# Pairing a three-helix minibinder with a mixed greasy and charged face

A surface that is both greasy and charged sets a binder two tasks at once. The target here is a NUDIX hydrolase from Actinomycetes, in a sequence that may be one domain of the protein. The site offers the aromatic rings of W32, F35 and W46, the aliphatic V47, L49 and V51, and the rigid P50. Around them lie charges: R53, R59 and R70 are positive, E45 and D76 negative. A binder must cover the nonpolar part with side chains that fit, and meet the charges with opposite ones.

Target sequence: MMILIAGPYRSGTGDDPELMAANLARLEEAAWPIFQAGHVPMIGEWVALPVLRGAGPERADEIFYPTARRLLQHCDAVLRLPGESTGADQDVKIAQERGIPVYYDLAEIPA

The binder is a 69-residue minibinder. Its helix 1 runs along V51, V47, R70, L71, H74 and M2. Helix 2 and the loop after it reach P50, W46 and R53, and helix 3 covers W32, F35, V40 and G38.

Starting binder sequence: GEEEAARALELTFAFVRIGKRALAKRRRGEDPSEEVAKLREIAEFLYEFYPELPGFVYTLKYVIRKAAN

Every structure and every outcome below is computed, not measured, and the predicted effects on binding may be mistaken. Each step is compared with the running best, which at first is the starting binder.

## The W46 contact, the W32/F35 patch and V51

Step 1 combines R17->Y in helix 1 with F56->W in helix 3. The pair is predicted to be strongly deleterious. Before the change, R17 only grazes the target's H74, while F56 lies against W46. Afterwards the model offers no dependable complex, so there are no new contacts to read. Tyrosine removes a positive charge and tryptophan enlarges a ring, but the step cannot say which mutation does the harm.

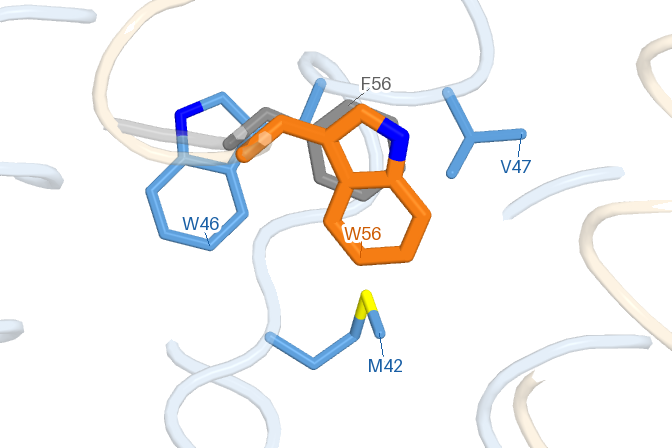
Close-up of F56->W with target residues M42, W46 and V47; the old side chain is gray, the new one orange and the target blue. The close-ups each come from a single predicted structure, whose polar contacts are dashed; the description keeps to bonds found in a majority of the models.

Step 2 is a single mutation in helix 3, Y58->F. It is predicted to be neutral, and the running best is kept. Y58 sits against the target's W32 and F35, and F58 does the same. Only the hydroxyl is gone, which suggests that the ring matters more here than the polar group. Elsewhere, F49 loses its contact with P50, with no visible penalty.

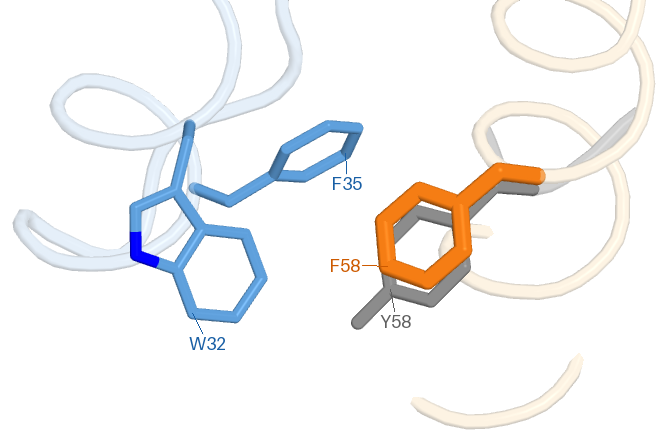
Close-up of Y58->F with target residues W32 and F35.

Step 3 brings L9->F and L23->R, both in helix 1. Together they underperform in silico by a wide margin. L9 rests on V51 of the target, and L23 makes at most a glancing contact with V40. The variant's placement on the target is not reliable. Phenylalanine may be too bulky beside V51, but the new charge at position 23 is an equally open suspect.

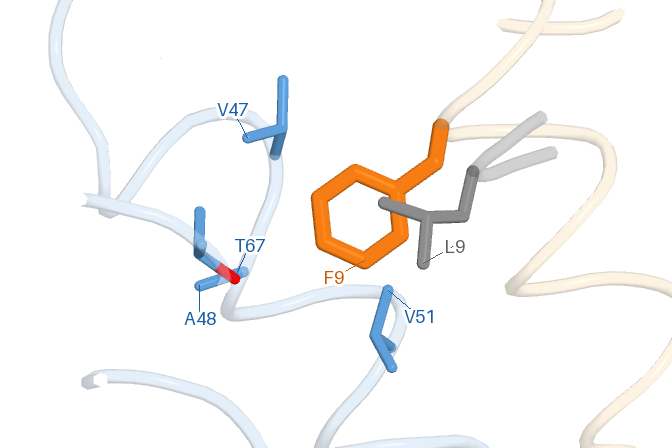
Close-up of L9->F with target residues V47, A48, V51 and T67.

## The D76 charge, the R70 charge and the V51 end

Step 4 pairs K20->E in helix 1 with Y50->F in helix 2. Predicted binding is greatly reduced. K20 is a busy residue: it covers M2 and H74, hydrogen-bonds to the backbone of H74 and forms a salt bridge with D76. Y50 touches P50. Glutamate would put a negative charge near the negative D76, a likely source of repulsion, though Y50->F may contribute. The variant's own complex is not confidently modelled.

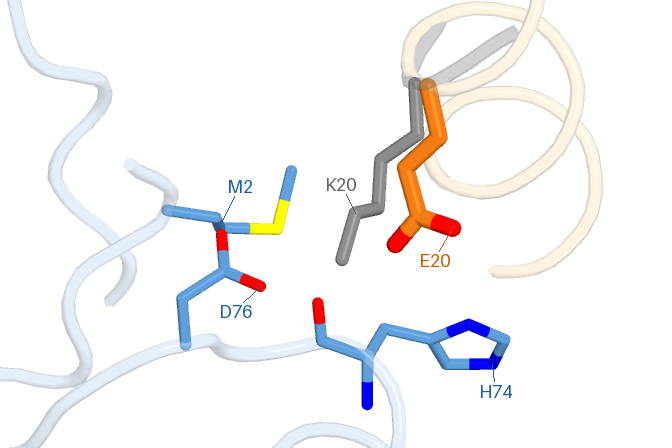
Close-up of K20->E, laid onto the earlier design's pose, with target residues M2, H74 and D76.

Step 5 joins E10->K in helix 1 to F56->W in helix 3. The combination is computed to be highly unfavorable. E10 forms a salt bridge with the target's R70, and F56 again starts on W46. A lysine at position 10 would set positive against positive, which plausibly hurts. F56->W is present too, so the blame stays shared, and no trustworthy contacts emerge.

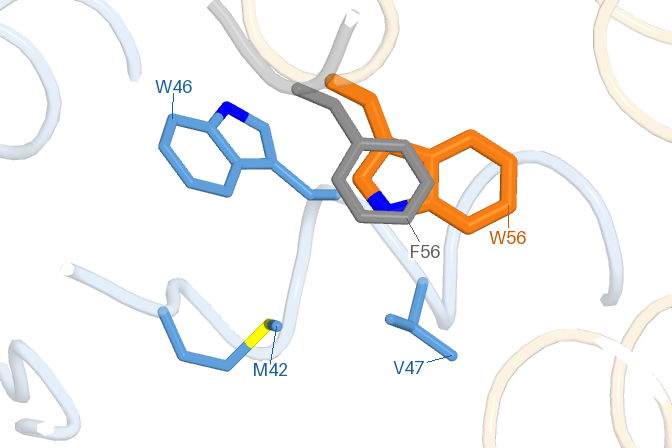
Close-up of F56->W with target residues M42, W46 and V47.

Step 6 changes one residue near the start of helix 1, A5->L. It is predicted to be strongly deleterious, and here the loss belongs to a single mutation. A5 is a small side chain resting on V51. Leucine is larger and still nonpolar, so the old contact does not explain the result, and the model gives no secure pose that might.

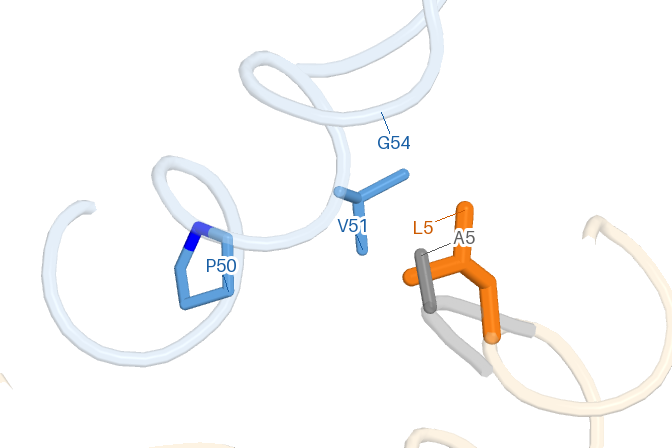
Close-up of A5->L with target residues P50, V51 and G54.

## The R70/L71 groove and the W46 face

Step 7 combines F13->Y in helix 1 with Y58->G in helix 3. The double mutant is expected to reduce affinity severely. F13 lies among V47, R70, L71 and H74, and Y58 covers W32 and F35. Glycine has no side chain to cover those two rings, which may account for much of the loss. The hydroxyl added at position 13 could also matter, and the uncertain pose cannot separate them.

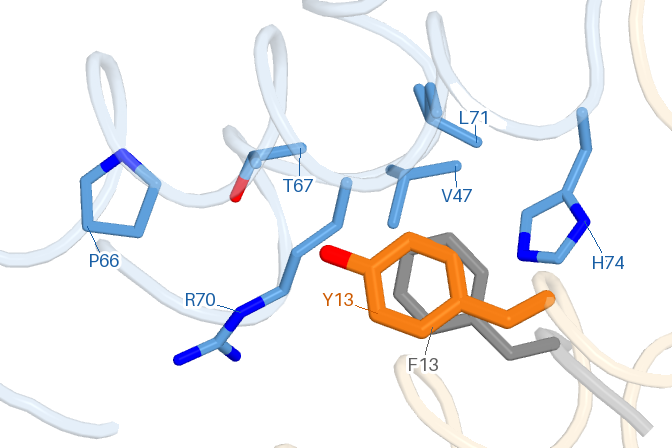
Close-up of F13->Y with target residues V47, P66, T67, R70, L71 and H74.

Step 8 places A5->F and T12->I together in helix 1. They underperform in silico, again by a wide margin. A5 contacts V51 and T12 contacts V47. Both replacements are bulkier, and crowding against the target is one possible reason. With no settled complex for the variant, neither mutation can be singled out.

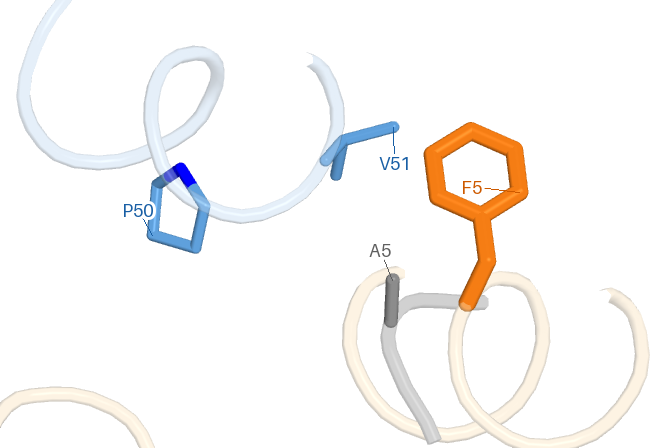
Close-up of A5->F, laid onto the earlier design's pose, with target residues P50 and V51.

Step 9 couples L53->M in the loop with F56->W in helix 3. Predicted binding is improved, and this pair becomes the running best. L53 touches W46 and P50; M53 keeps both and adds L49. F56 touches W46 alone, whereas W56 also reaches M42 and V47. The larger nonpolar surface is a likely reason, although the two mutations are not tested apart. F13 gains T67, V16 gains M42 and F49 gains V51, while T59 lets go of W46. F56->W also appears in steps 1 and 5, so its effect seems to depend on its company.

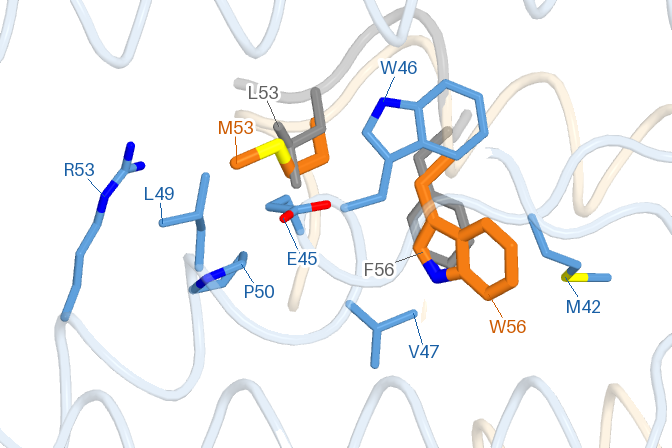
Close-up of L53->M and F56->W with target residues M42, E45, W46, V47, L49, P50 and R53.

## The P50/V51 ridge, the W32/F35 patch and the G54/A55 corner

Step 10 alters two neighbors in helix 2, F49->Y and Y50->D. The pair is predicted to be strongly deleterious. In the running best, F49 covers P50 and V51, while Y50 covers V47 and P50 and hydrogen-bonds to the backbone of V47. Aspartate swaps a broad ring for a small charged group on a mostly nonpolar surface, a probable cost. F49->Y may add to it, and the new pose cannot be trusted to tell.

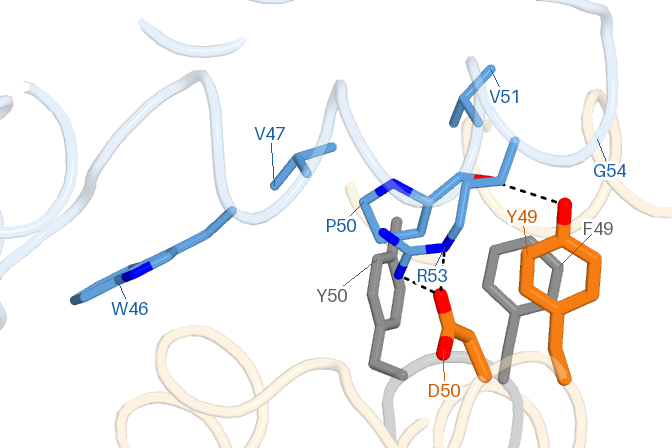
Close-up of F49->Y and Y50->D with target residues W46, V47, P50, V51, R53 and G54.

Step 11 is Y58->Q, alone in helix 3. It is computed to be unfavorable, so the running best stands. Y58 covers W32 and F35, but Q58 keeps no lasting contact with the target. V16 also loses M42. Glutamine is polar and has no ring, which probably suits two aromatic neighbors poorly; phenylalanine, which keeps the ring, came out neutral in step 2.

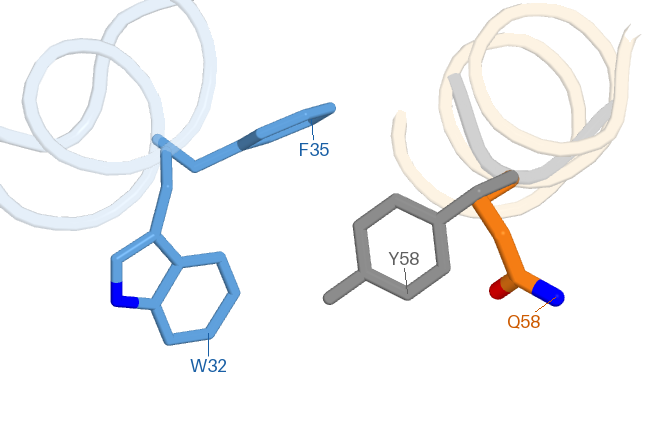
Close-up of Y58->Q with target residues W32 and F35.

Step 12 returns to A5->L, now on the binder that carries M53 and W56. This time the mutation outperforms the running best in silico and is carried forward. A5 contacts only V51, while L5 contacts V51, G54 and A55. The longer nonpolar side chain appears to cover more of the target. Why it fares so differently from step 6 is not clear from the contacts, but the surrounding sequence has changed.

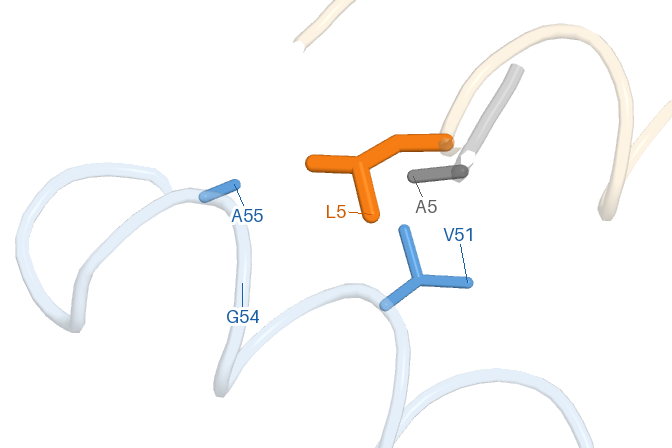
Close-up of A5->L with target residues V51, G54 and A55.

## Helix 1 along V47, V51 and R70

Step 13 puts T12->V in helix 1 together with Y58->F in helix 3. Predicted binding is greatly reduced. T12 lies on V47, and Y58 on W32 and F35. Valine is close to threonine in size but lacks the hydroxyl. Since Y58->F alone was neutral on the starting binder, suspicion leans toward T12->V, though the background is different now. The contacts of the variant are not firm enough to settle it.

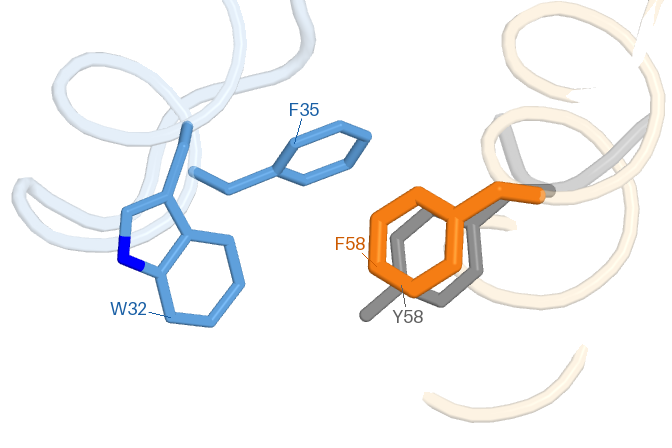
Close-up of Y58->F with target residues W32 and F35.

Step 14 changes neighbors in helix 1, L9->I and E10->K. It is predicted to be strongly deleterious. L9 rests on V51; E10 no longer holds a steady contact in the running best. Isoleucine matches leucine in size but branches differently, and lysine reverses a charge in a region that includes R70. Either could be at fault, and the complex is not reliably predicted.

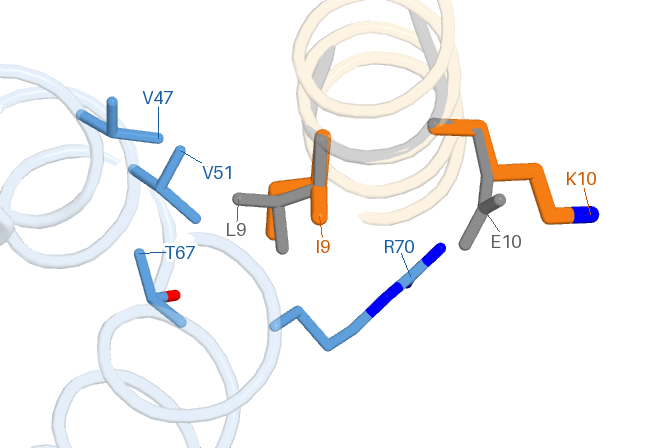
Close-up of L9->I and E10->K, laid onto the earlier design's pose, with target residues V47, V51, T67 and R70.

Step 15 joins F13->Y in helix 1 to K66->Y in helix 3. The pair is computed to be highly unfavorable. F13 now contacts T67, R70 and L71, and K66 hydrogen-bonds to the backbone of G38. Tyrosine at 66 gives up a long, positively charged side chain, and tyrosine at 13 adds a polar group to a ring. Both are plausible costs, and no sound pose ranks them.

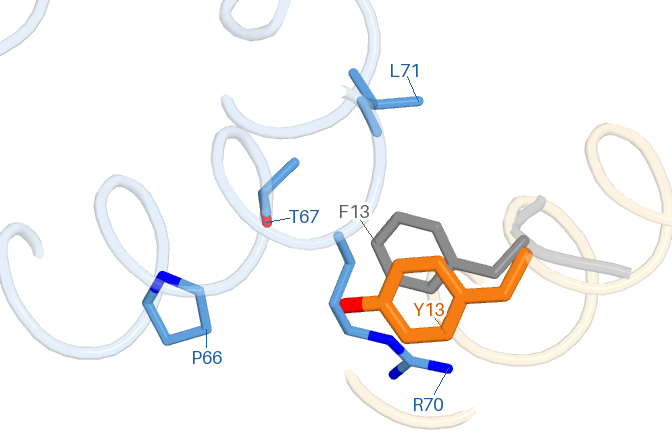
Close-up of F13->Y, laid onto the earlier design's pose, with target residues P66, T67, R70 and L71.

## The L71 and V47 contacts, the G38 backbone and the P50 ridge

Step 16 combines F13->Q in helix 1 with Y50->I in helix 2. It is expected to reduce affinity severely. Both positions lose an aromatic ring: F13 from T67, R70 and L71, Y50 from V47 and P50. Isoleucine also cannot make the side-chain hydrogen bond that Y50 makes to V47's backbone. These losses may well combine, but their shares are unknown, as the model finds no convincing complex.

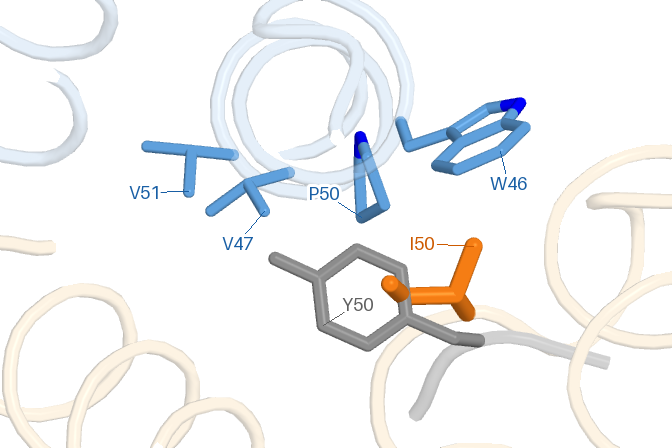
Close-up of Y50->I with target residues W46, V47, P50 and V51.

Step 17 pairs P51->R in the loop with K66->R in helix 3. Predicted binding is improved, and the running best now includes both. Position 51 has no steady target contact before or after. R66 preserves the hydrogen bond to G38's backbone that K66 made, as both side chains are long and positive. E52 drops a contact with P50. Nothing in these contacts explains the gain, nor which mutation brings it.

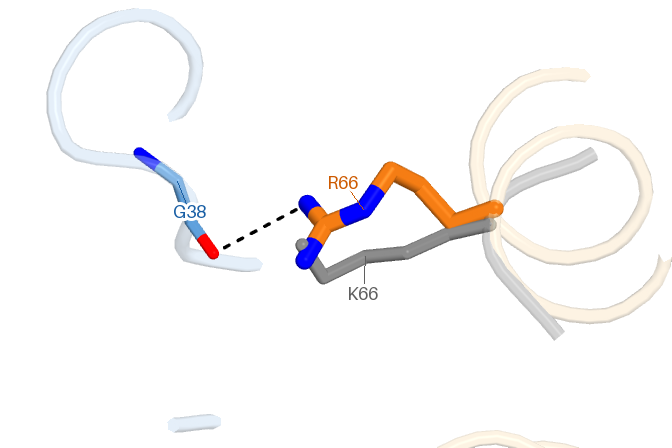
Close-up of K66->R with target residue G38.

Step 18 is F49->M, alone in helix 2. It is predicted to be deleterious and is not kept. M49 still touches P50 and V51, just as F49 does, so the list of contacts hides the difference. The flat aromatic ring may simply suit this proline better than a flexible chain.

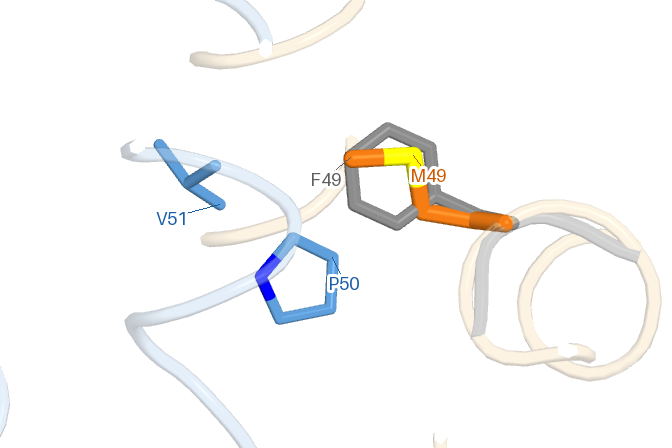
Close-up of F49->M with target residues P50 and V51.

## The H74/D76 edge

Step 19 combines R17->A and K20->Q, both in helix 1. The pair underperforms in silico. A17 still touches H74, as R17 does. Q20 keeps M2 and hydrogen-bonds to D76, but loses its contact with H74, the hydrogen bond to that residue's backbone and the salt bridge. Losing the positive charge opposite D76 is a likely cost, though R17->A cannot be cleared. Farther off, L5 leaves V51, V16 trades M2 for L71, Y50 loses its hydrogen bond to V47 and T59 touches W46 again.

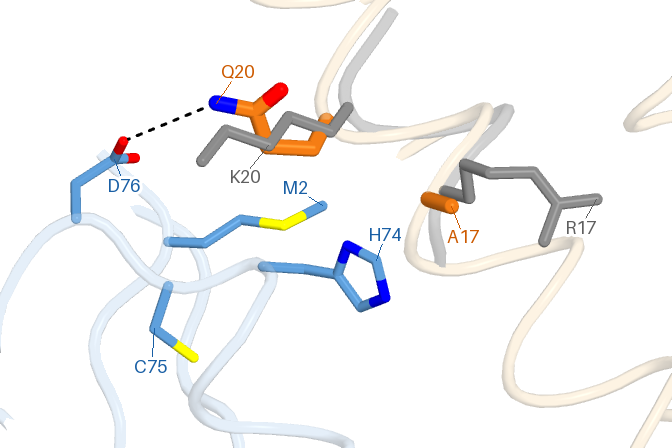
Close-up of R17->A and K20->Q with target residues M2, H74, C75 and D76.

## The complete interface

The best design is the one from step 17, carrying A5->L, P51->R, L53->M, F56->W and K66->R. It is predicted to be far better than the starting binder, with a confidently modelled interface.

Final binder sequence: GEEELARALELTFAFVRIGKRALAKRRRGEDPSEEVAKLREIAEFLYEFYREMPGWVYTLKYVIRRAAN

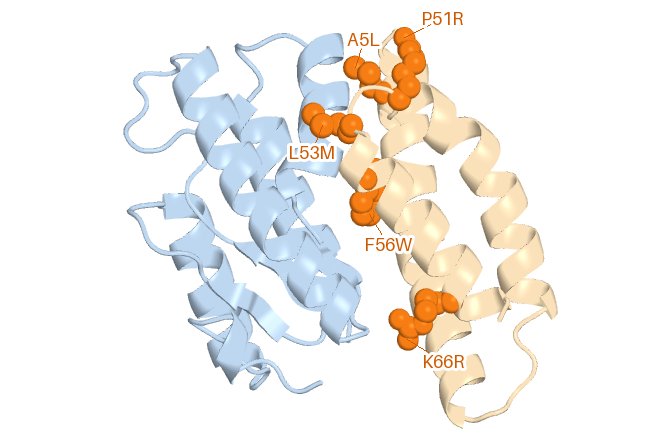
The whole final complex, with the target pale blue, the binder pale orange and the side chains that differ from the start shown as orange spheres.

## What this target wants from a binder

The predictions favor a broad nonpolar surface bordered by well-placed charges. Around W46, methionine at 53 and tryptophan at 56 are favored as a pair; tryptophan without that methionine fails twice, each time beside another mutation. Position 58 needs an aromatic ring over W32 and F35: phenylalanine matches tyrosine in the starting binder, while glutamine is worse. At 49, phenylalanine is favored over methionine against P50 and V51.

Leucine at 5 suits V51, G54 and A55, but only once 53 and 56 have changed. Leucine at 9, threonine at 12, phenylalanine at 13 and tyrosine at 50 are best left alone, since every replacement tried there comes out far worse. Each was tested with a partner, so that advice is cautious.

At the edges, position 20 favors a lysine facing D76, and position 66 a long, positive side chain reaching G38's backbone. The predictions advise against a negative charge at 20 and, less certainly, a positive one at 10 near R70. Above all, they favor judging a mutation in its context: A5->L is harmful in one background and helpful in another.